Client: The site on my target, a Bet v I/Major latex protein domain-containing protein from Selaginella moellendorffii, spans a helix, a strand and nearby loops. It mixes nonpolar side chains with charges of both signs. How can a binder cover the greasy parts without stranding polar groups away from water?

The target is: MGAPSPISREIQVALPPSKLWEALKDPQMLVKASNQAVVSIENVDGDAATVGNTRMVKFNTDLVPYPFIKEELTMIDESTHTIGVSVIEGGLVGTQVSSLKWKLTLKPEGEGSLLLWSLDYEPKVPGTEEVDKFADGFVASIKQVEAYVLSL

My starting minibinder, 75 residues long, is: MSYYELLIIQYKLEQKYSRKELAELFKEARPDVFEKAEELAKKKGRSPEFYYASFFAGDPEEMEEVLEKVEKELQ

Here is the predicted structure of the unmutated complex.
């Protein structure tokens, strides 16, 4: 096993933590907010919002350079607003990385939230360009959720 | 430039400058667009933070123009 290669992002969001939390847990919200980048989020195994749940996220390949990722929920803590995920198949896994896990935590910040996101991965190729793009894609998806929820 | 690229530019600016500082620059760059966002927020009964986020949820062409002006101002 290679050494972890951590990346982090801190994202300001103009939604209180409870409101952002409920949006992040709602697959239909995430699909609608994605502006056609995410086609579907389908449960594969286990119960929604329960550790061990696996989901298939399918993408619009005109907008996203891979057709899907399969995710496993590894952590969910309502009291700390923390979600942990392992990408177990698809996306960068198998080509760019041998493992990819991320975690987010929501903190209050003013009337909104600060989303603290970190990613650990094991590289299969030199360089960080594709993993940085994955991280930027997550940032963009959070900004899309913010915009969508505020427009309602 | 794509909407995702514009959102990433916004994010990078927010890593260096507060949203308050950026909002002042955005208002100076396009006061007409910012004023529309404030009017919409008032009509919907939304908080002041709605003004800022509503601005960036709006028209991508206006967003691109404002971000270009703000980036030049901050150079």
């Amino acid at each position: 096993m290679g050494a972890p290669s951590p990346i982090s992002r801190e994202i300001q969001v103009a939604l209180p933590p409870s409101k952002l939390w409920e949006a992040l847990k709602d697959p239909q919200m995430l699909v609608k907010a994605s502006n056609q980048a995410v086609v579907s989020i389908e449960n594969v195994d286990g119960d929604a919002a329960t550790v061990g749940n696996t989901r298939m996220v399918k993408f619009n390949t005109d907008l996203v350079p891979y057709p899907f990722i399969k995710e496993e929920l590894t952590m969910i803590d309502e009291s700390t607003h923390t979600i942990g995920v392992s990408v177990i198949e698809g996306g960068l896994v198998g080509t760019q990385v041998s493992s990819l896990k991320w975690k987010l935590t929501l903190k209050p910040e003013g009337e909104g939230s600060l989303l603290l996101w970190s990613l650990d991965y094991e590289p299969k190729v030199p360089g960080t360009e594709e993993v940085d793009k994955f991280a930027d894609g997550f940032v963009a998806s959070i900004k899309q959720v913010e915009a969508y929820v505020l427009s309602l | 430039m794509s909407y995702y690229e514009l959102l990433i530019i916004q994010y990078k600016l927010e890593q260096k400058y507060s949203r308050k500082e950026l909002a002042e620059l955005f208002k100076e760059a396009r006061p007409d667009v910012f004023e529309k966002a404030e009017e919409l927020a008032k009509k919907k009964g939304r908080s002041p933070e709605f003004y800022y986020a509503s601005f960036f949820a709006g028209d991508p062409e206006e967003m691109e123009e404002v971000l270009e002006k703000v980036e030049k101002e901050l150079q």

Consultant: That depends on matching each side chain to its surroundings. All the structures and binding outcomes here come from computational prediction, and none is measured. Each variant is compared with the working design, the best so far, which is initially your starting sequence.

Client: What does E49→Q do in the binder's fourth helix?

Consultant: It is predicted to be strongly deleterious, leaving no reliable binding pose. E49 only brushes the target's A14, and glutamine keeps its size while dropping the charge. That faint contact doesn't explain so large a loss.

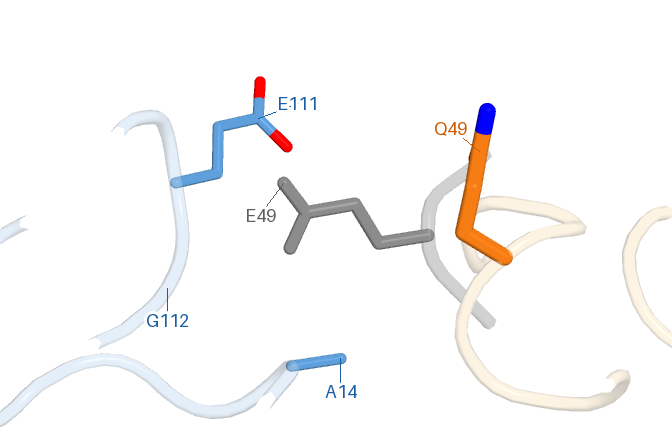
E49→Q, overlaid on the earlier pose near A14, E111 and G112, with the old side chain gray, the new one orange and target residues blue. Throughout, dashed lines are the polar contacts of just the one model drawn; the text counts only contacts that most of the models share.

Client: And Y11→L, in the first helix?

Consultant: This variant is expected to be a much weaker binder, with no dependable placement. The binder's Y11 lies against target R9, I11 and V139 and hydrogen-bonds to the backbone of E10. Leucine is shorter and has no hydroxyl, so it probably cannot span strand and helix in the same way.

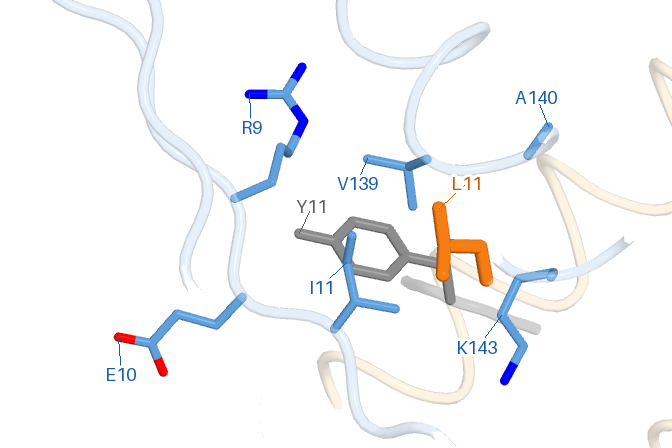
Y11→L beside target R9, E10, I11 and V139.

Client: What about E14→P, further along that helix?

Consultant: The prediction is strongly deleterious, and the pose becomes uncertain. The binder's E14 makes a backbone hydrogen bond with target Q12 and a salt bridge with K143. Proline removes the charge and tends to distort helices, either of which could matter.

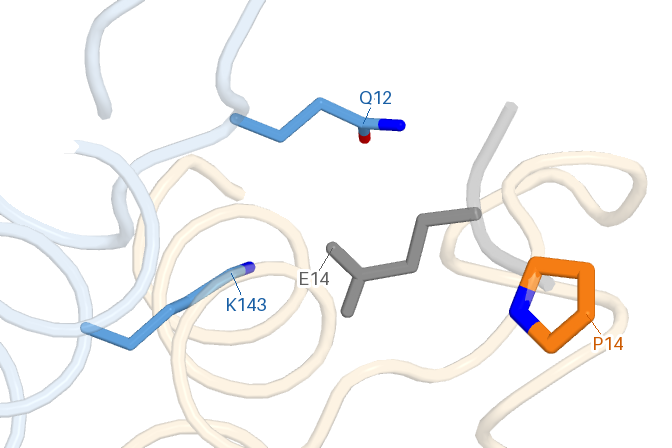
E14→P, overlaid on the earlier pose by target Q12 and K143.

Client: Suppose R19→Q and E49→S come together?

Consultant: A far weaker binder is expected, without a settled pose. R19, in the binder's second helix, rests on target Q12, bonds to its backbone and pairs with E146, though it sits near the like-charged K143. Glutamine gives up that ion pair, but position 49 is already sensitive alone, so the blame cannot be assigned.

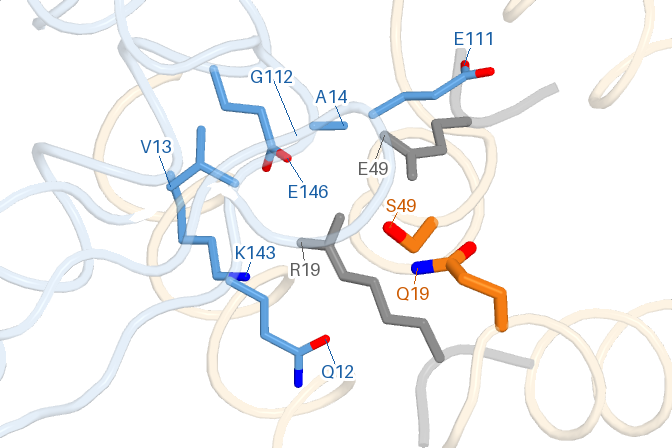
R19→Q and E49→S, overlaid on the earlier pose near target Q12, A14, K143 and E146.

Client: How about Y4→F with R19→N?

Consultant: Together they are predicted to be highly deleterious, and no trustworthy complex emerges. Phenylalanine keeps the ring that Y4, in the first helix, sets against target A140. Asparagine loses arginine's reach and charge, which makes it the likelier cause, though neither mutation is tested alone.

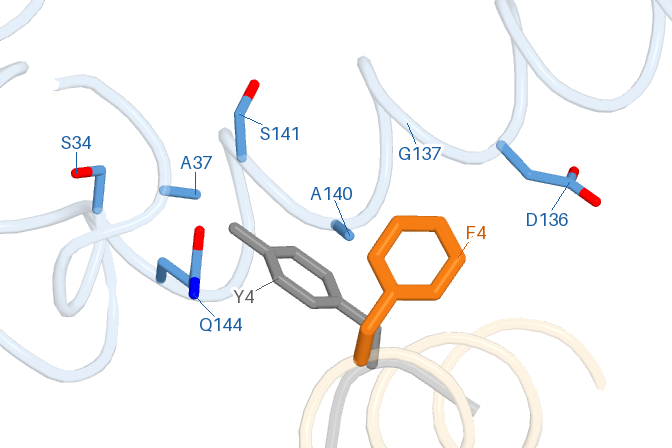
Y4→F among target A37, A140, S141 and Q144.

Client: And L7→H with I8→Y?

Consultant: This pair is expected to make a much weaker binder, with no clear docking position. Both sit in the first helix, where L7 leans on target K143 and Q144, and I8 covers D136, V139 and A140. Rings with polar groups may fit poorly where aliphatic side chains lie close to the target helix.

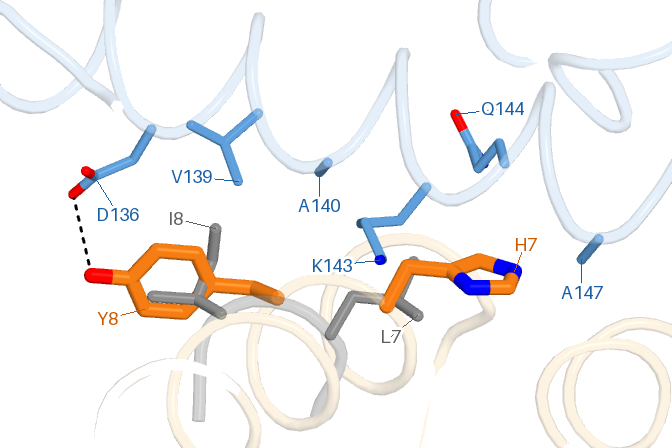
L7→H and I8→Y facing target D136, V139, A140, K143 and Q144.

Client: What happens with R46→K, in a binder loop?

Consultant: It is predicted to be neutral, so the working design stays. R46 has no consistent partner here, while lysine settles against target E111. The positive charge is preserved, and the added contact brings no evident gain.

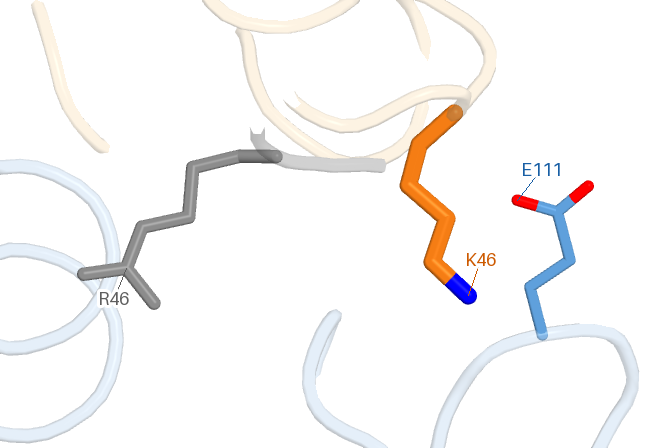
R46→K near target E111, with the old binder overlaid on the new pose.

Client: And reversing that charge, with R46→E?

Consultant: That variant is expected to be a weaker binder. Glutamate finds no lasting contact either. The binder's K44 gains hydrogen bonds to the backbone of target L150 and L152, while its A53 leaves target E146. Repulsion from E111 is a plausible cost, but the contacts don't establish it.

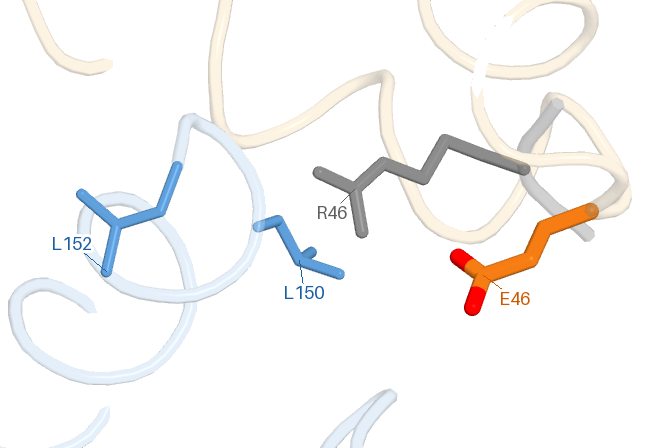
R46→E with target L150 and L152.

Client: What does Y11→R give?

Consultant: It is predicted to be severely deleterious, with no credible pose. Arginine has length and can donate hydrogen bonds, but it would bring a positive charge near target R9 and K143. Since leucine also fares badly, this spot seems to favor tyrosine's flat ring and hydroxyl.

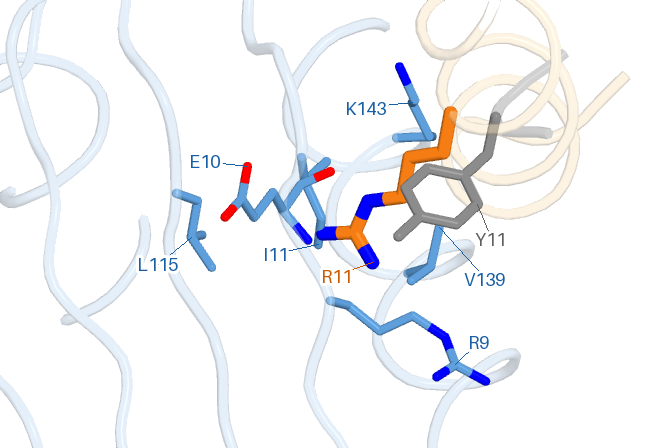
Y11→R, overlaid on the earlier pose among target R9, E10, I11, V139 and K143.

Client: How do Q15→Y and E49→F fare together?

Consultant: A much weaker binder is expected, and its placement is unresolved. Q15, in the first helix, hydrogen-bonds to the backbone of target E10, which a bulky tyrosine may be unable to reproduce. The variant also replaces the sensitive E49, so Q15's own importance remains open.

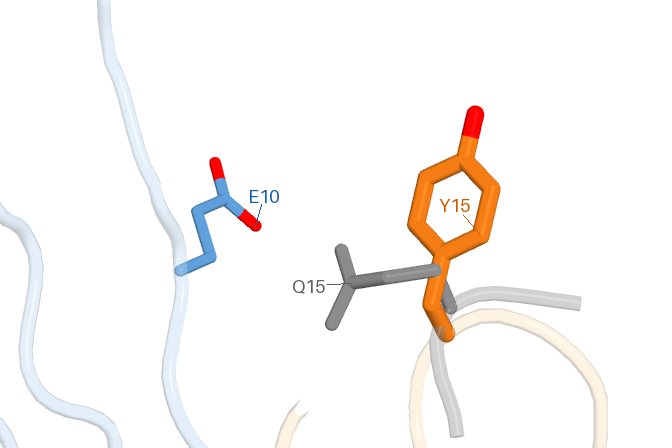
Q15→Y, overlaid on the earlier pose beside target E10.

Client: What about Y4→R?

Consultant: This one is predicted to be beneficial and becomes the working design. Tyrosine rests only on target A140. Arginine keeps that contact, reaches A37, and hydrogen-bonds to S141, Q144 and the backbone of G137. Its long stem and several donors seem to suit this patch of small and polar residues. That apparently outweighs the contacts lost between binder I8, A53 and A57 and target V139, E146 and A147, respectively.

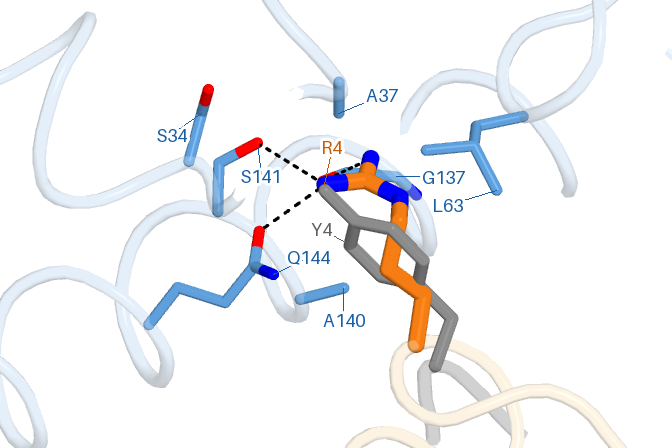
Y4→R amid target A37, G137, A140, S141 and Q144.

Client: With R4 in place, what do L7→Q and R19→Y do?

Consultant: They are predicted to be strongly deleterious, leaving no well-defined complex. Glutamine puts a polar amide where leucine meets target K143 and Q144, and tyrosine cannot form R19's salt bridge with E146. Either could be responsible.

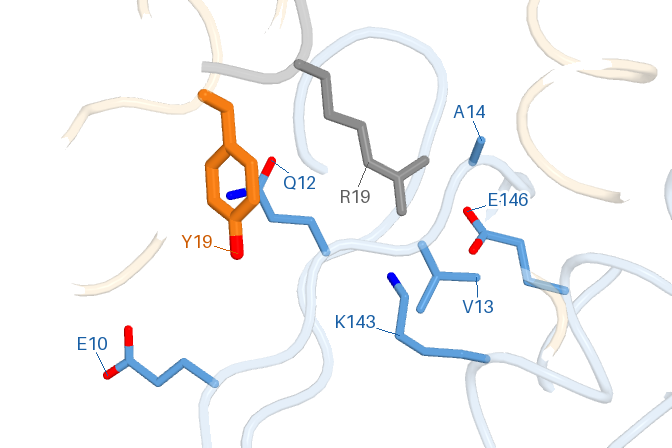
R19→Y, overlaid on the earlier pose near target Q12, A14, K143 and E146.

Client: And I8→K with R46→N?

Consultant: The result is expected to be a weaker binder. Lysine still touches target D136 and A140, as isoleucine does, but forms no salt bridge with D136. Asparagine lies against E111, whereas R46 now grazes A14, E111 and L150. Losing a branched nonpolar side chain or the loop's positive charge could each cost something.

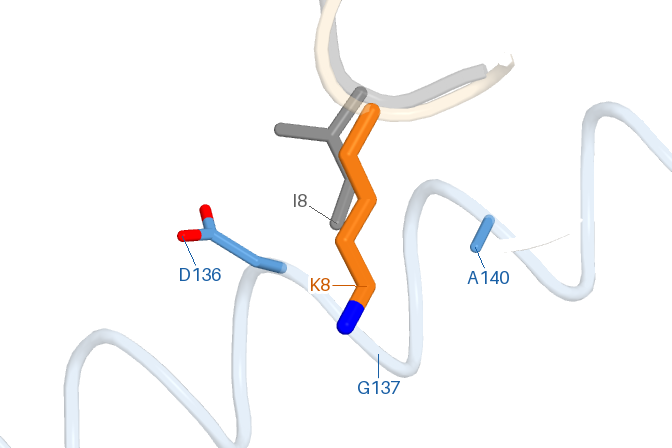
I8→K next to target D136, G137 and A140.

Client: What if R4→L accompanies R19→Y?

Consultant: That combination is predicted to be deleterious. Leucine scarcely reaches target A140 and loses all of R4's hydrogen bonds. Y19 rests on Q12 and A14 and bonds to the backbone from Q12 to A14, trading the E146 salt bridge for a hydrogen bond. Binder I8 shifts from A140 to V139, and binder E14 nears the like-charged E146. The lost R4 network is a plausible cause. Because Y19 permits a pose here, L7→Q also looks more suspect in the earlier pair.

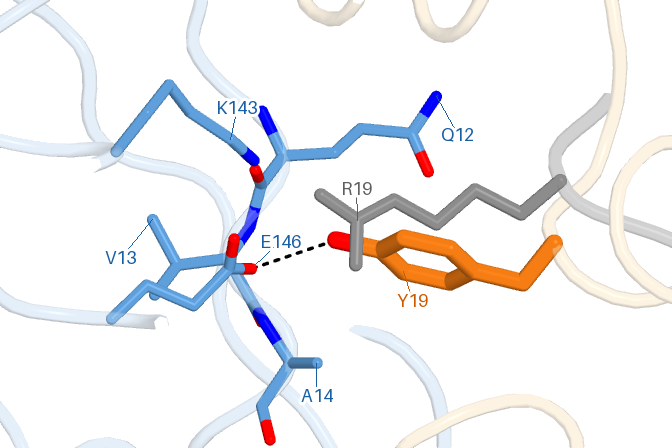
R19→Y alongside target Q12, V13, A14, K143 and E146.

Client: How about E24→R, in the second helix?

Consultant: It is predicted to be neutral and is not carried forward. Neither side chain holds a contact with the target, which probably explains why the charge reversal is tolerated. Binder S54 slips off target L150 without apparent consequence.

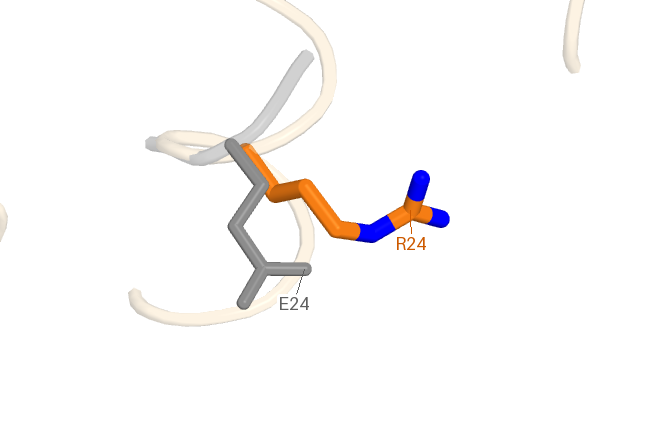
E24→R, with no target residue close enough to draw.

Client: And F50→Y with S54→N, in the fourth helix?

Consultant: This variant is expected to be a far weaker binder, lacking any reliable pose. In the working design, F50 sits against target A14, E111 and G112, and S54 against A147 and L150. Both replacements add size and polar atoms, so crowding or an unpartnered polar group may be at fault.

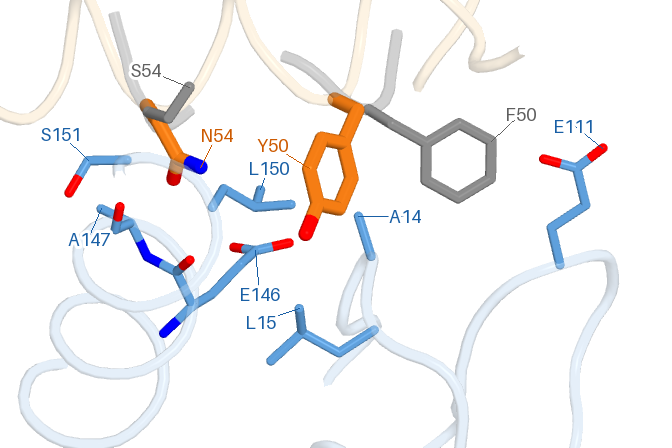
F50→Y and S54→N, overlaid on the earlier pose near target A14, E111, A147 and L150.

Client: What about S54→A with F55→P?

Consultant: The pair is predicted to be strongly beneficial and becomes the working design. A54 only skims target L150, where serine meets both A147 and L150. Position 55, in the following loop, has no regular target contact before or after. Binder R46 gains a hydrogen bond to the backbone of target A14. Alanine removes a hydroxyl from a nonpolar patch and proline may stiffen the loop, but neither is isolated, and the contacts explain little of so large a gain.

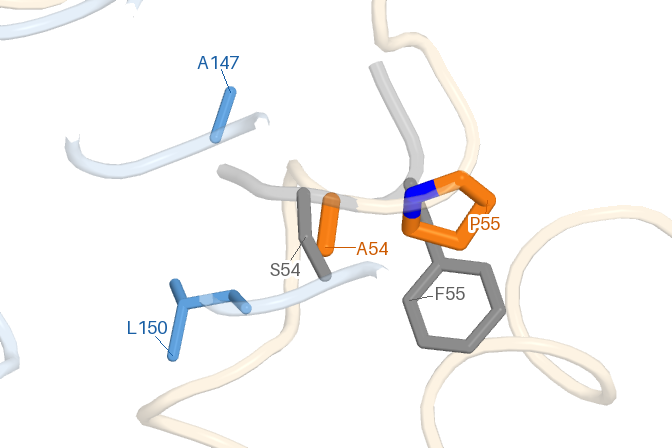
S54→A and F55→P by target A147 and L150.

Client: Which design comes out best overall?

Consultant: The one carrying Y4→R, S54→A and F55→P. It has a confidently modelled interface and is expected to be a much stronger binder than the start.

Its sequence is: MSYRELLIIQYKLEQKYSRKELAELFKEARPDVFEKAEELAKKKGRSPEFYYAAPFAGDPEEMEEVLEKVEKELQ

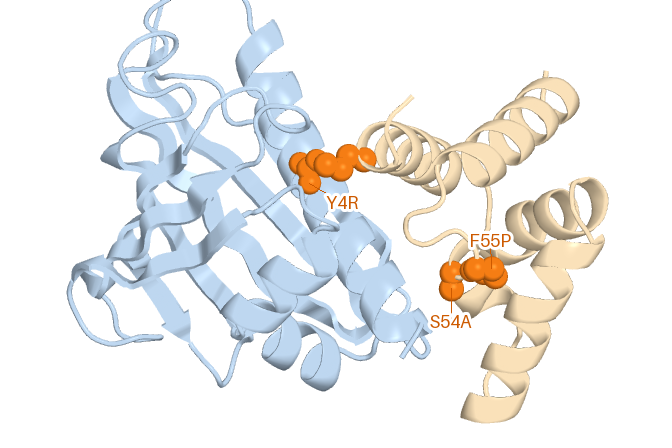
The final complex, with the target pale blue, the binder pale orange and the side chains that differ from the start as orange spheres.

Client: So what does this target want from a binder?

Consultant: The predictions favor a first helix that spans the target's helix and strand. Arginine at binder position 4 supplies hydrogen bonds to G137, S141 and Q144, aliphatic L7 and I8 lie along the target helix, and Y11 covers R9, I11 and V139. Polar E14 and Q15 engage the strand, with E14 also pairing with K143.

At the other end, the best model has binder R19 and F50 against target A14, Y51 against L150, K44 bonded to the L152 backbone, and R46 paired with E111. The predictions favor a positive side chain at 46, glutamate at 49 for reasons that remain unclear, and alanine with proline at 54 and 55.

They argue against leucine or arginine at 11, proline at 14 and an acid at 46. More tentatively, since the evidence comes from paired mutations, they disfavor replacing R19, or putting larger or more polar side chains at 7, 8, 50 and 54.